Scientist: One phenylalanine stands out on this target, the CBM-cenC domain-containing protein from Enterobacteriaceae: it sits on a loop, a greasy aromatic ring that a binder could cover. Here are the two chains.
Target sequence: MSENLISNGEFDNGNSQWGFTSNGSGVATENETVTVINNYCRITSTEAIYQQINLEPGKKYLIKIYSRSPFLTGTLSVMTENTNDVWGVPVIINKNRSNTWHEEQFIVEAQASWVSPLMIHIRAEQNPEPSFYLDVDKIDLTETI
Starting minibinder: SRNPNLTEEERKAYEKEEEKLMKEADKVFKKLDKLKDKLAKKYGAEDPEEMSIGSAYNFLMKNASEADKKEFKKAVKELIKVMEKITKVERKL

Predicted complex (target, then binder):
Amino acid sequence: MSENLISNGEFDNGNSQWGFTSNGSGVATENETVTVINNYCRITSTEAIYQQINLEPGKKYLIKIYSRSPFLTGTLSVMTENTNDVWGVPVIINKNRSNTWHEEQFIVEAQASWVSPLMIHIRAEQNPEPSFYLDVDKIDLTETI
Amino acid sequence: SRNPNLTEEERKAYEKEEEKLMKEADKVFKKLDKLKDKLAKKYGAEDPEEMSIGSAYNFLMKNASEADKKEFKKAVKELIKVMEKITKVERKL
């Protein structure tokens, strides 16, 4: 029974525990109260969300993420927070332009060479149209074998 | 998770509305995707069918006639409007 290392990965508490790049990234909800329980995050084009994570070198982790967008793909990566050094090979999410919520899974093996503090980083594809977005939800990071 | 303030009747009504809107969105998306393929081919994109709507938008804004840009923008707006309706229903569930 692995505990999810991502806090607020279902966005039930608004944007708590998530960092945002500026402008337009945010939780796709008009109300952050407990009466709105089916939330998700809408990331506008070029923007990103991130959260600091603690990974143990030599261990494998399973990342799960739901996404949808008829407009944009996204890039999920593990980075060093202050330098933006990328460690896990960036993966493309929503590459098939699905307008329907769907789950993708990725395995990441943490390396001793990765420089802390680490963050999981999810960026929406760059586009000049400011109304384009990538929706994400149910972000899960668990230790796996 | 579900909105605890909904009656079973209200929840079923919103679920039915969402299903209807998702079918509408699929139809609008298919029309947009066909227009995207047509216009991307017309203006010489390397892999029109592999382009996302977002990539095609960027390409057509750089390469297409004003008339074709306007047609494509209008089709994109139609999809955005349907997705906004879906979002409103989803927030009630």
């Amino acid at each position: 029974m692995s505990e999810n290392l991502i806090s607020n990965g279902e966005f039930d508490n608004g944007n708590s525990q998530w960092g945002f790049t500026s402008n337009g990234s945010g939780v796709a909800t008009e109300n952050e109260t407990v009466t709105v329980i089916n939330n998700y995050c809408r990331i506008t084009s070029t923007e990103a969300i991130y959260q600091q994570i603690n990974l143990e070198p030599g261990k494998k982790y399973l990342i799960k993420i739901y996404s949808r967008s008829p407009f944009l793909t996204g890039t999920l990566s593990v980075m060093t927070e202050n330098t933006n050094d990328v460690w896990g090979v960036p993966v493309i999410i929503n590459k098939n332009r699905s307008n329907t919520w769907h789950e993708e899974q990725f395995i990441v093996e943490a390396q001793a060479s990765w420089v802390s503090p680490l963050m999981i980083h999810i960026r929406a594809e760059q586009n000049p149209e400011p109304s384009f977005y990538l929706d994400v939800d149910k972000i899960d990071l668990t230790e796996t074998i | 998770s579900r909105n605890p303030n909904l009656t079973e009747e209200e929840r079923k009504a919103y679920e039915k509305e969402e299903e209807k809107l998702m079918k509408e969105a699929d139809k609008v998306f298919k029309k947009l995707d066909k227009l995207k393929d047509k216009l991307a081919k017309k203006y010489g994109a390397e892999d029109p069918e592999e382009m996302s709507i977002g990539s095609a938008y960027n390409f057509l804004m750089k390469n297409a006639s004003e008339a074709d840009k306007k047609e494509f923008k209008k089709a994109v707006k139609e999809l955005i409007k349907v997705m906004e309706k879906i979002t409103k229903v989803e927030r009630k569930l």
That ring is Phe71. What does the starting binder do with it?

Colleague: It covers it with helices 2 and 3. The binder's Ile53, Leu79 and Ile80 pack on the target's Phe71, and Gly54 pairs with it backbone to backbone. Around that patch lie charged residues: the target's Arg97 near the binder's Asp33, and the target's Arg68 near the binder's Glu90. Nobody has measured binding here; the structures and the effects are all computed. I call the best design so far the template, and each mutant is compared with it.

Scientist: Does the binder attach to the target better than before after P4M and R91Q?

Colleague: No, the prediction is about as before. Pro4, in the N-terminal loop, touches nothing on the target, and neither does Met4. On helix 3, Arg91 has no steady contact, while Gln91 packs on the target's Ile37 and its backbone hydrogen-bonds to Asn38. Those contacts at the edge seem to add little. The template stays as it is.

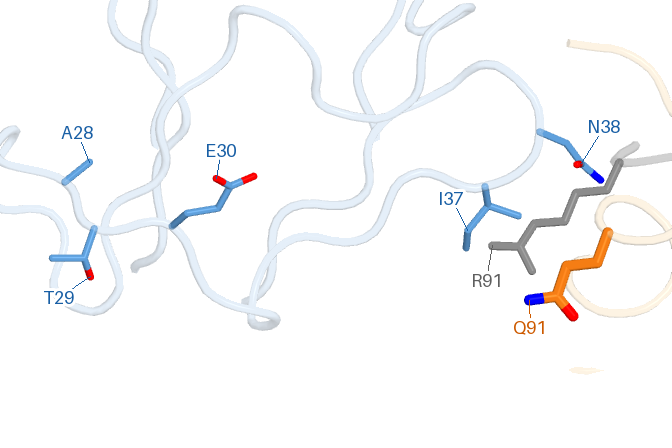
Close-up of R91Q with the target's Ala28, Thr29, Glu30, Ile37 and Asn38; the old side chain is gray, the new one orange and the target's residues blue. The close-ups each come from a single predicted structure, whose polar contacts are dashed; the description keeps to bonds found in a majority of the models.

Scientist: What happens to binding in the K70A variant?

Colleague: It likely stays put. Residue 70 is on helix 3 and has no steady target contact as Lys or as Ala, so there is probably no interaction to lose. The template is unchanged.

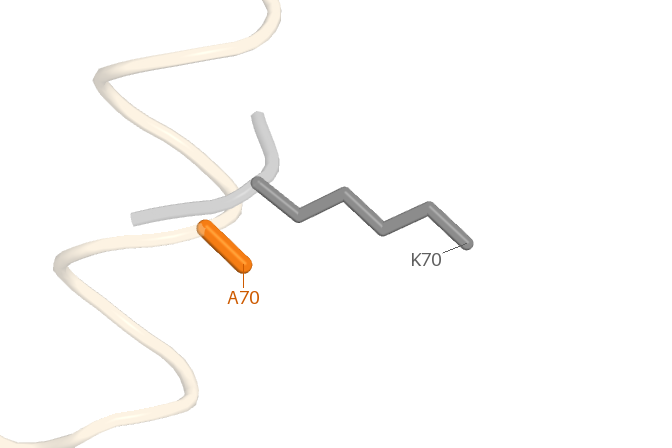
Close-up of K70A, where no target residue is close enough to be drawn.

Scientist: How's binding affected by N3G and M83L together?

Colleague: It isn't, really, as far as the predictions go. Asn3, in the N-terminal loop, only grazes the target's Ile37, and Gly3 loses even that. Met83, on helix 3, packs on the target's Asn99; Leu83 packs on Phe71 instead, in a shifted pose. One greasy side chain probably stands in for another. Neither mutation is kept.

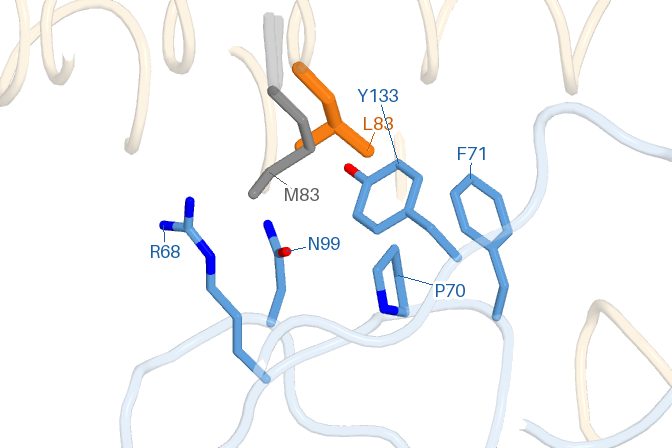
Close-up of M83L with the target's Arg68, Pro70, Phe71, Asn99 and Tyr133.

Scientist: Weaker or stronger: the binder with D33E and R91V?

Colleague: Neither, by prediction. On helix 1, Asp33 forms a salt bridge with the target's Arg97, and Glu33 loses it despite keeping the charge. Val91 just brushes Ile37 and Asn38. Elsewhere, the binder's Ser52 gains a hydrogen bond to Arg97 while Ser55 loses one to Glu125, so gains and losses may offset each other. The template stands.

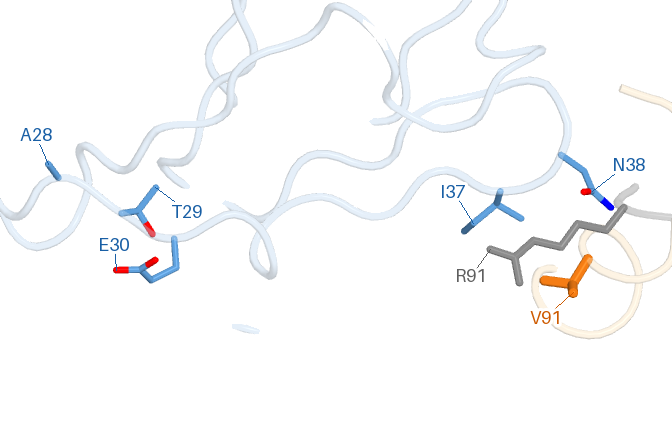
Close-up of R91V with the target's Ala28, Thr29, Glu30, Ile37 and Asn38.

Scientist: And with R2Y and G54F, does it attach better than before?

Colleague: No, it is predicted to attach far less well, and the modelled pose can't be trusted. Arg2 only skims the target's Ile37. Gly54, at the start of helix 2, lies close enough for its backbone to bond with the target's Phe71 and Asn127. A large Phe side chain may not fit there, though the pair can't show which mutation does the harm. Both are dropped.

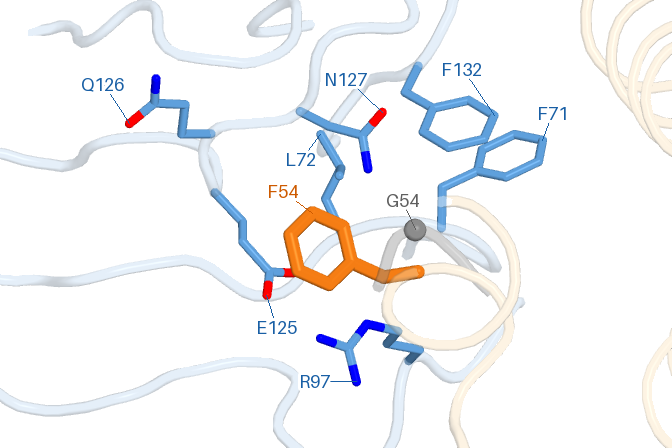
Close-up of G54F with the target's Phe71, Leu72, Arg97, Glu125, Gln126, Asn127 and Phe132.

Scientist: What happens to binding in the N58T variant?

Colleague: It likely goes up. Asn58, on helix 2, packs on the target's Pro128. Thr58 keeps that contact and adds a hydrogen bond to Asn127, and the binder's Ser52 gains one to Glu125. Thr offers both a methyl and a hydroxyl, which may suit a proline beside a polar residue. N58T joins the template.

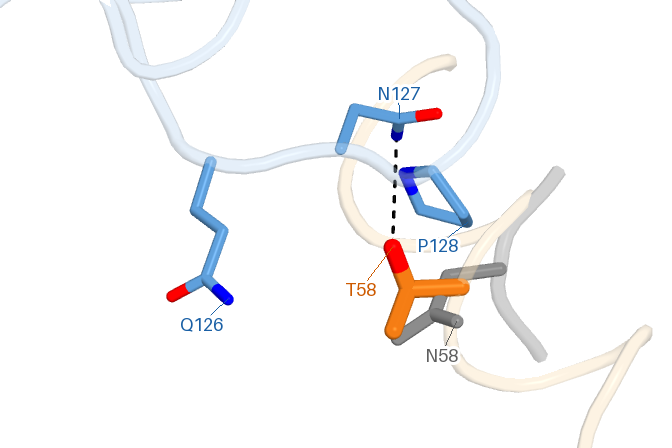
Close-up of N58T with the target's Gln126, Asn127 and Pro128.

Scientist: How's binding affected by G54A with I80V?

Colleague: Positively, according to the predictions. Ala54 keeps its backbone bond to the target's Asn127 and packs on Phe132, but gives up the backbone pairing with Phe71. On helix 3, Val80 still packs on Phe71 and also reaches Ser131. The pose shifts, and the binder's Asp33, Lys36 and Met51 all lose their contacts with Arg97. The new packing may outweigh that, but the credit can't be divided between the two mutations. Both enter the template.

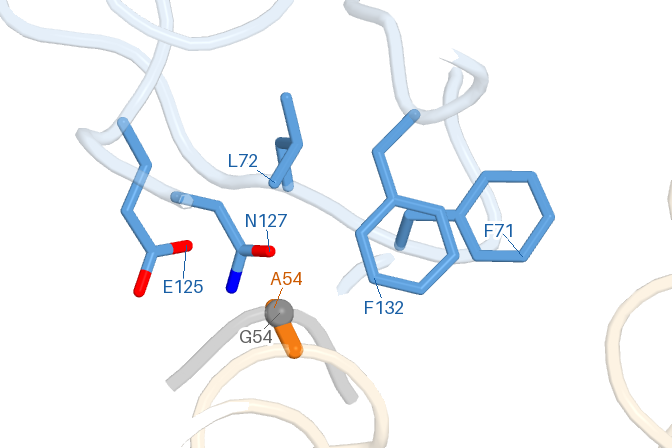
Close-up of G54A with the target's Phe71, Leu72, Glu125, Asn127 and Phe132.

Scientist: Weaker or stronger: the binder with S52E?

Colleague: Weaker, and by a large predicted margin. The contacts don't explain it: in the loop before helix 2, Ser52 packs on the target's Arg97, and so does Glu52. The opposite charges even look favorable. One possible reason is repulsion from the target's Glu125, which is also nearby. The template keeps Ser52.

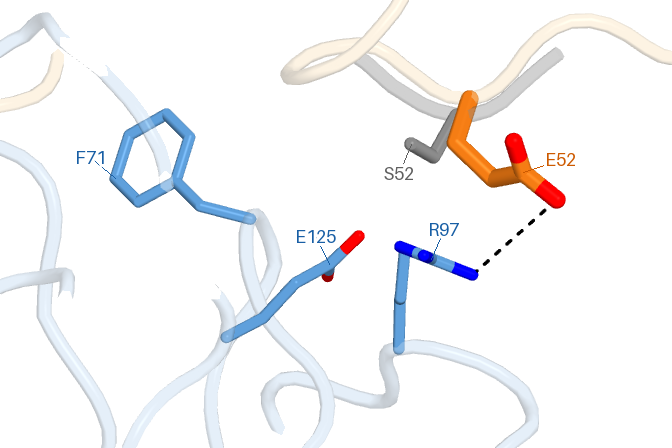
Close-up of S52E with the target's Phe71, Arg97 and Glu125.

Scientist: If S52E is combined with T87S, does the binder attach better than the template?

Colleague: No, far less well by prediction, with no reliable pose. Thr87, on helix 3, hydrogen-bonds to the target's Arg42 in the template. S52E alone is already predicted to be very harmful, so it could account for the result, and what T87S does stays unknown. Neither is kept.

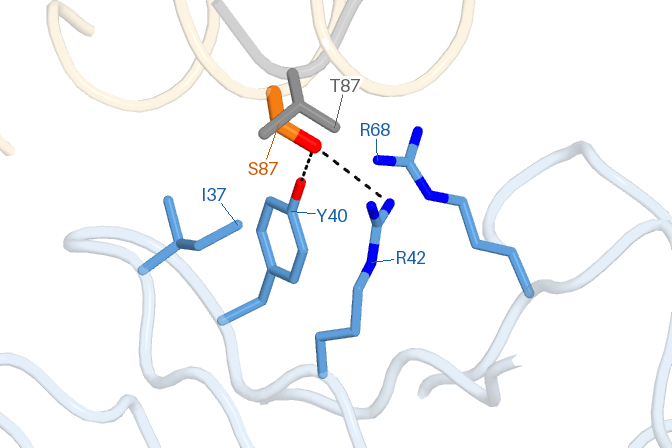
Close-up of T87S with the target's Ile37, Tyr40, Arg42 and Arg68.

Scientist: What happens to binding in the F29D variant?

Colleague: It likely goes down. Phe29, on helix 1, packs on the target's Pro70, and Asp29 has no steady contact. The binder's Thr87 now packs on Tyr40, but Glu90 loses its hydrogen bond to that same residue. A small charged side chain probably can't replace an aromatic ring against proline. Phe29 stays.

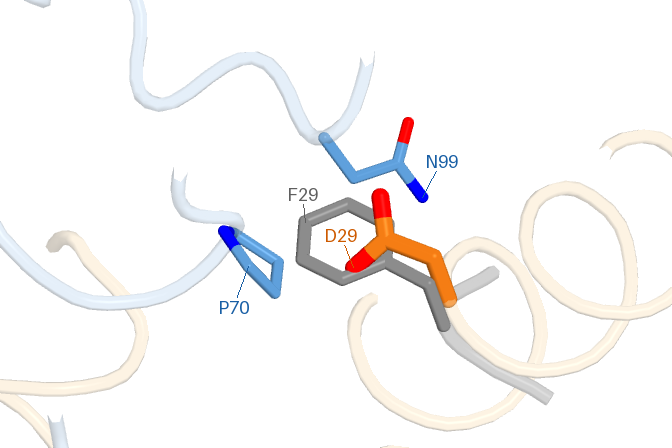
Close-up of F29D with the target's Pro70 and Asn99.

Scientist: How's binding affected by E90R?

Colleague: Negatively, the predictions say. On helix 3, Glu90 hydrogen-bonds to the target's Tyr40 and forms a salt bridge with Arg68. Arg90 still packs on Arg68, but now puts positive charge against positive charge, and the pose shifts. Repulsion is the likely reason. The template keeps Glu90.

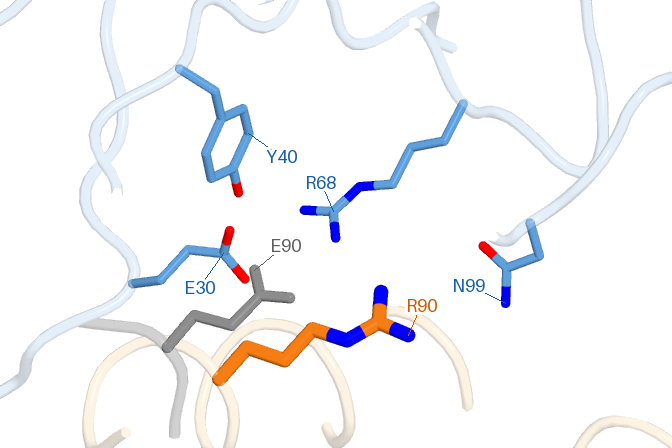
Close-up of E90R with the target's Glu30, Tyr40, Arg68 and Asn99.

Scientist: Weaker or stronger: the binder with S1Q?

Colleague: Neither, by prediction. Ser1, at the very start of the chain, hydrogen-bonds to the target's Asp12; Gln1 merely grazes Asp12 and Asn38. That terminal bond probably contributes little. The template keeps Ser1.

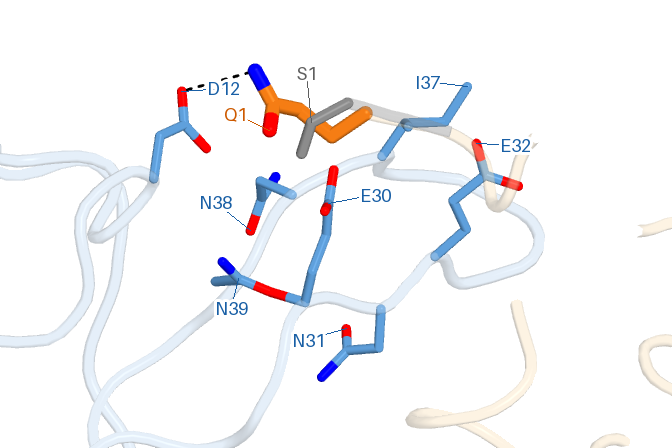
Close-up of S1Q with the target's Asp12, Glu30, Asn31, Glu32, Ile37, Asn38 and Asn39.

Scientist: With L6H, does it attach better than before?

Colleague: No, about as before, on the predictions. Residue 6, in the N-terminal loop, has no steady target contact as Leu or as His. The backbone of the binder's Glu90 gains a hydrogen bond to the target's Asn38, with no visible benefit. L6H isn't carried forward.

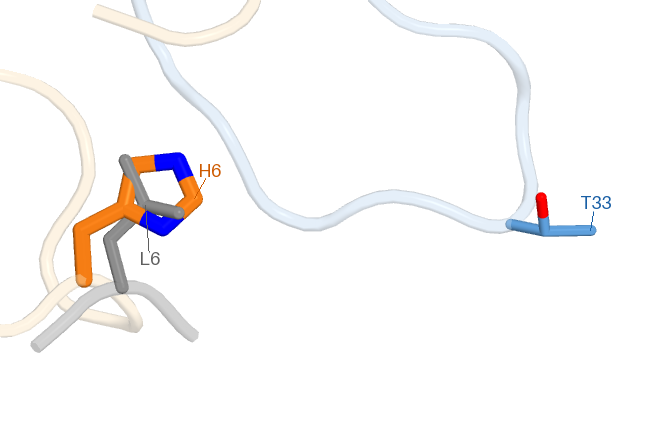
Close-up of L6H with the target's Thr33.

Scientist: What happens to binding in the variant with T58Y and K92S?

Colleague: It likely goes down, though the contact list looks richer. Thr58 hydrogen-bonds to the target's Asn127. Tyr58 bonds to Gln126 instead and packs on Gln126, Asn127 and Pro128, while residue 92, on helix 3, touches nothing before or after. The pose shifts, perhaps to make room for the larger ring, but the pair doesn't isolate the cause. Thr58 and Lys92 remain.

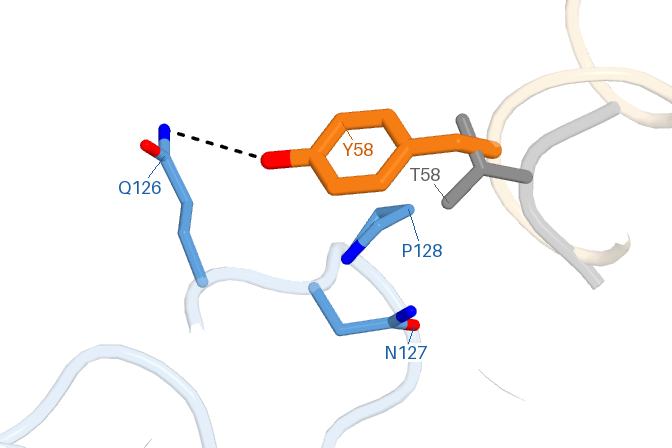
Close-up of T58Y with the target's Gln126, Asn127 and Pro128.

Scientist: How's binding affected by L6I?

Colleague: It isn't, really, by prediction. Ile6 has no steady target contact, just like Leu6, so the swap probably has nothing to act on. The template keeps Leu6.

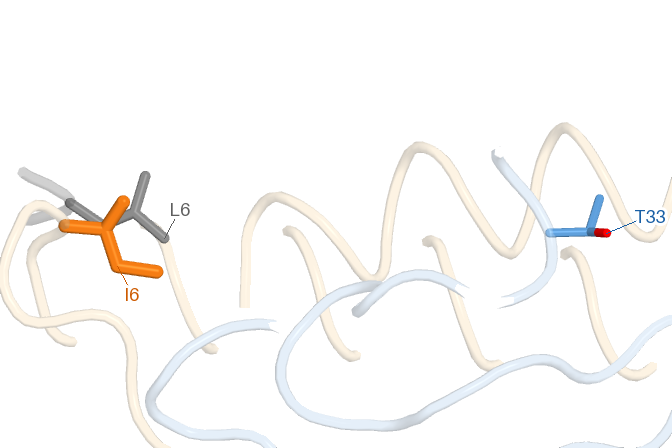
Close-up of L6I with the target's Thr33.

Scientist: Weaker or stronger: the binder with A54L?

Colleague: Weaker, with a large predicted drop and no trustworthy pose. In the template, Ala54 packs on the target's Phe132 and its backbone bonds to Asn127. Leu is just as greasy but bigger, so size is the likely problem. This mutation comes alone, so the loss is its own. Ala54 stays.

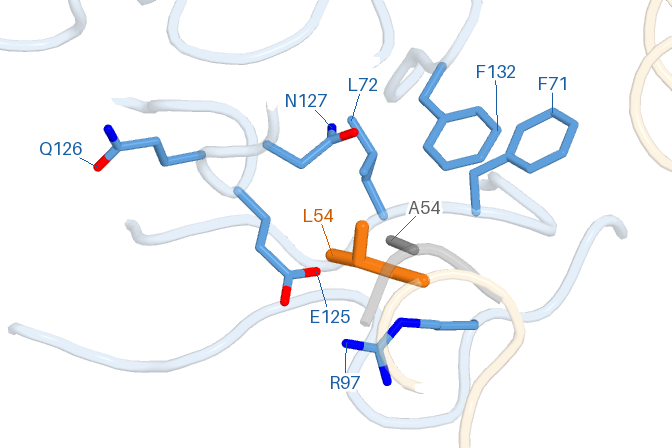
Close-up of A54L with the target's Phe71, Leu72, Arg97, Glu125, Gln126, Asn127 and Phe132.

Scientist: After S1Y and E90V, does the binder attach better than before?

Colleague: No, far less well, the predictions suggest. Tyr1 loses the hydrogen bond to the target's Asp12. Val90 loses both the bond to Tyr40 and the salt bridge with Arg68, and the pose shifts. The missing charge at 90 is a plausible reason, since E90R is also predicted to hurt, but S1Y may contribute. Neither is kept.

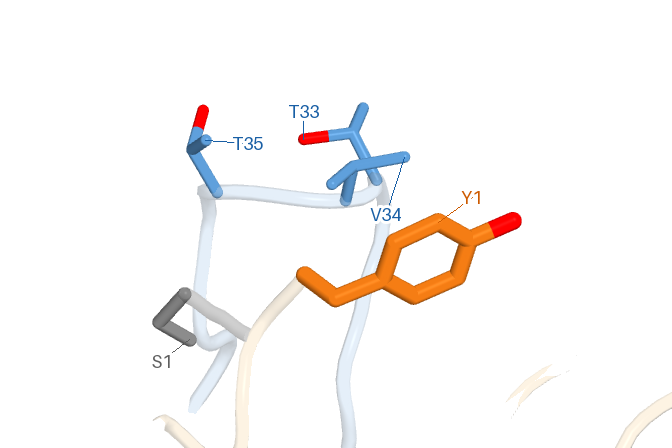
Close-up of S1Y, the old binder laid onto the new pose, with the target's Thr33, Val34 and Thr35.

Scientist: What happens to binding in the Y57F variant?

Colleague: It likely stays put. Tyr57, on helix 2, packs on the target's Pro128, Glu129 and Phe132 and hydrogen-bonds to Glu129. Phe57 loses that bond and the Pro128 contact but still packs on the other two. The ring probably matters more than the hydroxyl. Tyr57 remains.

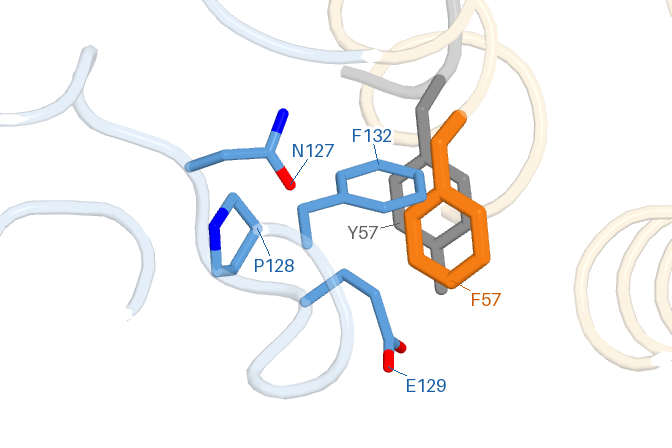
Close-up of Y57F with the target's Asn127, Pro128, Glu129 and Phe132.

Scientist: How's binding affected by S52T?

Colleague: Positively, by prediction. Ser52 packs on the target's Arg97; Thr52 also packs on Leu72 and Glu125 and hydrogen-bonds to Glu125. The pose shifts, and the backbones of the binder's Ile53 and Ala54 now pair with Phe71, while Tyr57 loses its bond to Glu129. Thr's extra methyl may help fill the space without adding charge. S52T joins the template.

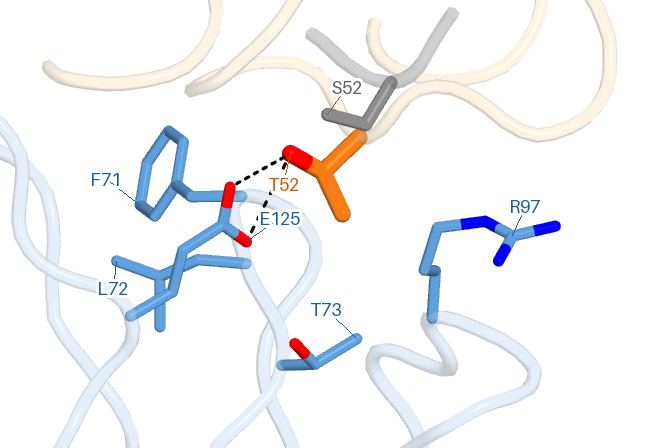
Close-up of S52T with the target's Phe71, Leu72, Thr73, Arg97 and Glu125.

Scientist: So which design comes out best?

Colleague: This last template, which carries S52T, G54A, N58T and I80V. It is predicted to bind far better than the starting design, through a confidently modelled interface.
Final design: SRNPNLTEEERKAYEKEEEKLMKEADKVFKKLDKLKDKLAKKYGAEDPEEMTIASAYTFLMKNASEADKKEFKKAVKELVKVMEKITKVERKL

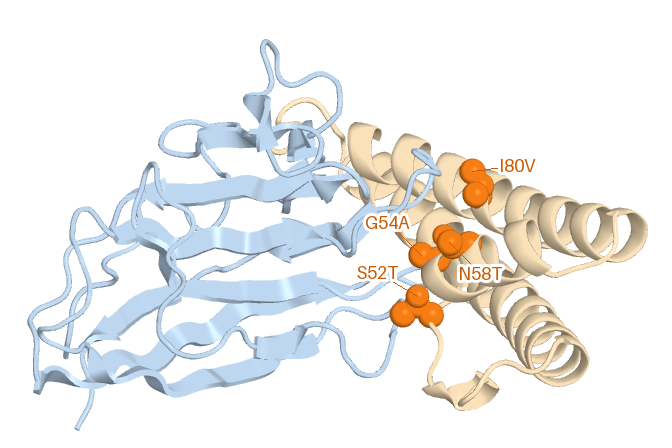
The whole final complex, with the target pale blue, the binder pale orange, and the side chains that differ from the start shown as orange spheres.

Scientist: What does this target want from a binder, then?

Colleague: The predictions favor a greasy core over the target's Pro70, Phe71 and Phe132. The binder's Phe29, Ile53, Val76, Leu79, Val80 and Met83 supply it, with an aromatic ring at 57. Position 29 shouldn't become Asp. Val80 is only tested alongside G54A, so its own value is uncertain.

Scientist: And the start of helix 2?

Colleague: Keep it small. At 54, Ala looks suitable and Leu is predicted to be very damaging; Phe fails too, though only alongside R2Y. At 52 and 58, Thr is favored, with hydrogen bonds to the target's Glu125 and Asn127. Avoid Glu at 52, and be wary of Tyr at 58, which is tested only with K92S.

Scientist: What about charge?

Colleague: Keep an acid at 90, facing the target's Arg68 and Tyr40. Arg there is predicted to hurt, and Val does badly in combination with S1Y. The salt bridge from Asp33 to Arg97 seems less essential, as the predicted gain from G54A with I80V comes despite its loss. Positions 6 and 70, away from the interface, tolerate the swaps tried, so they offer little to gain.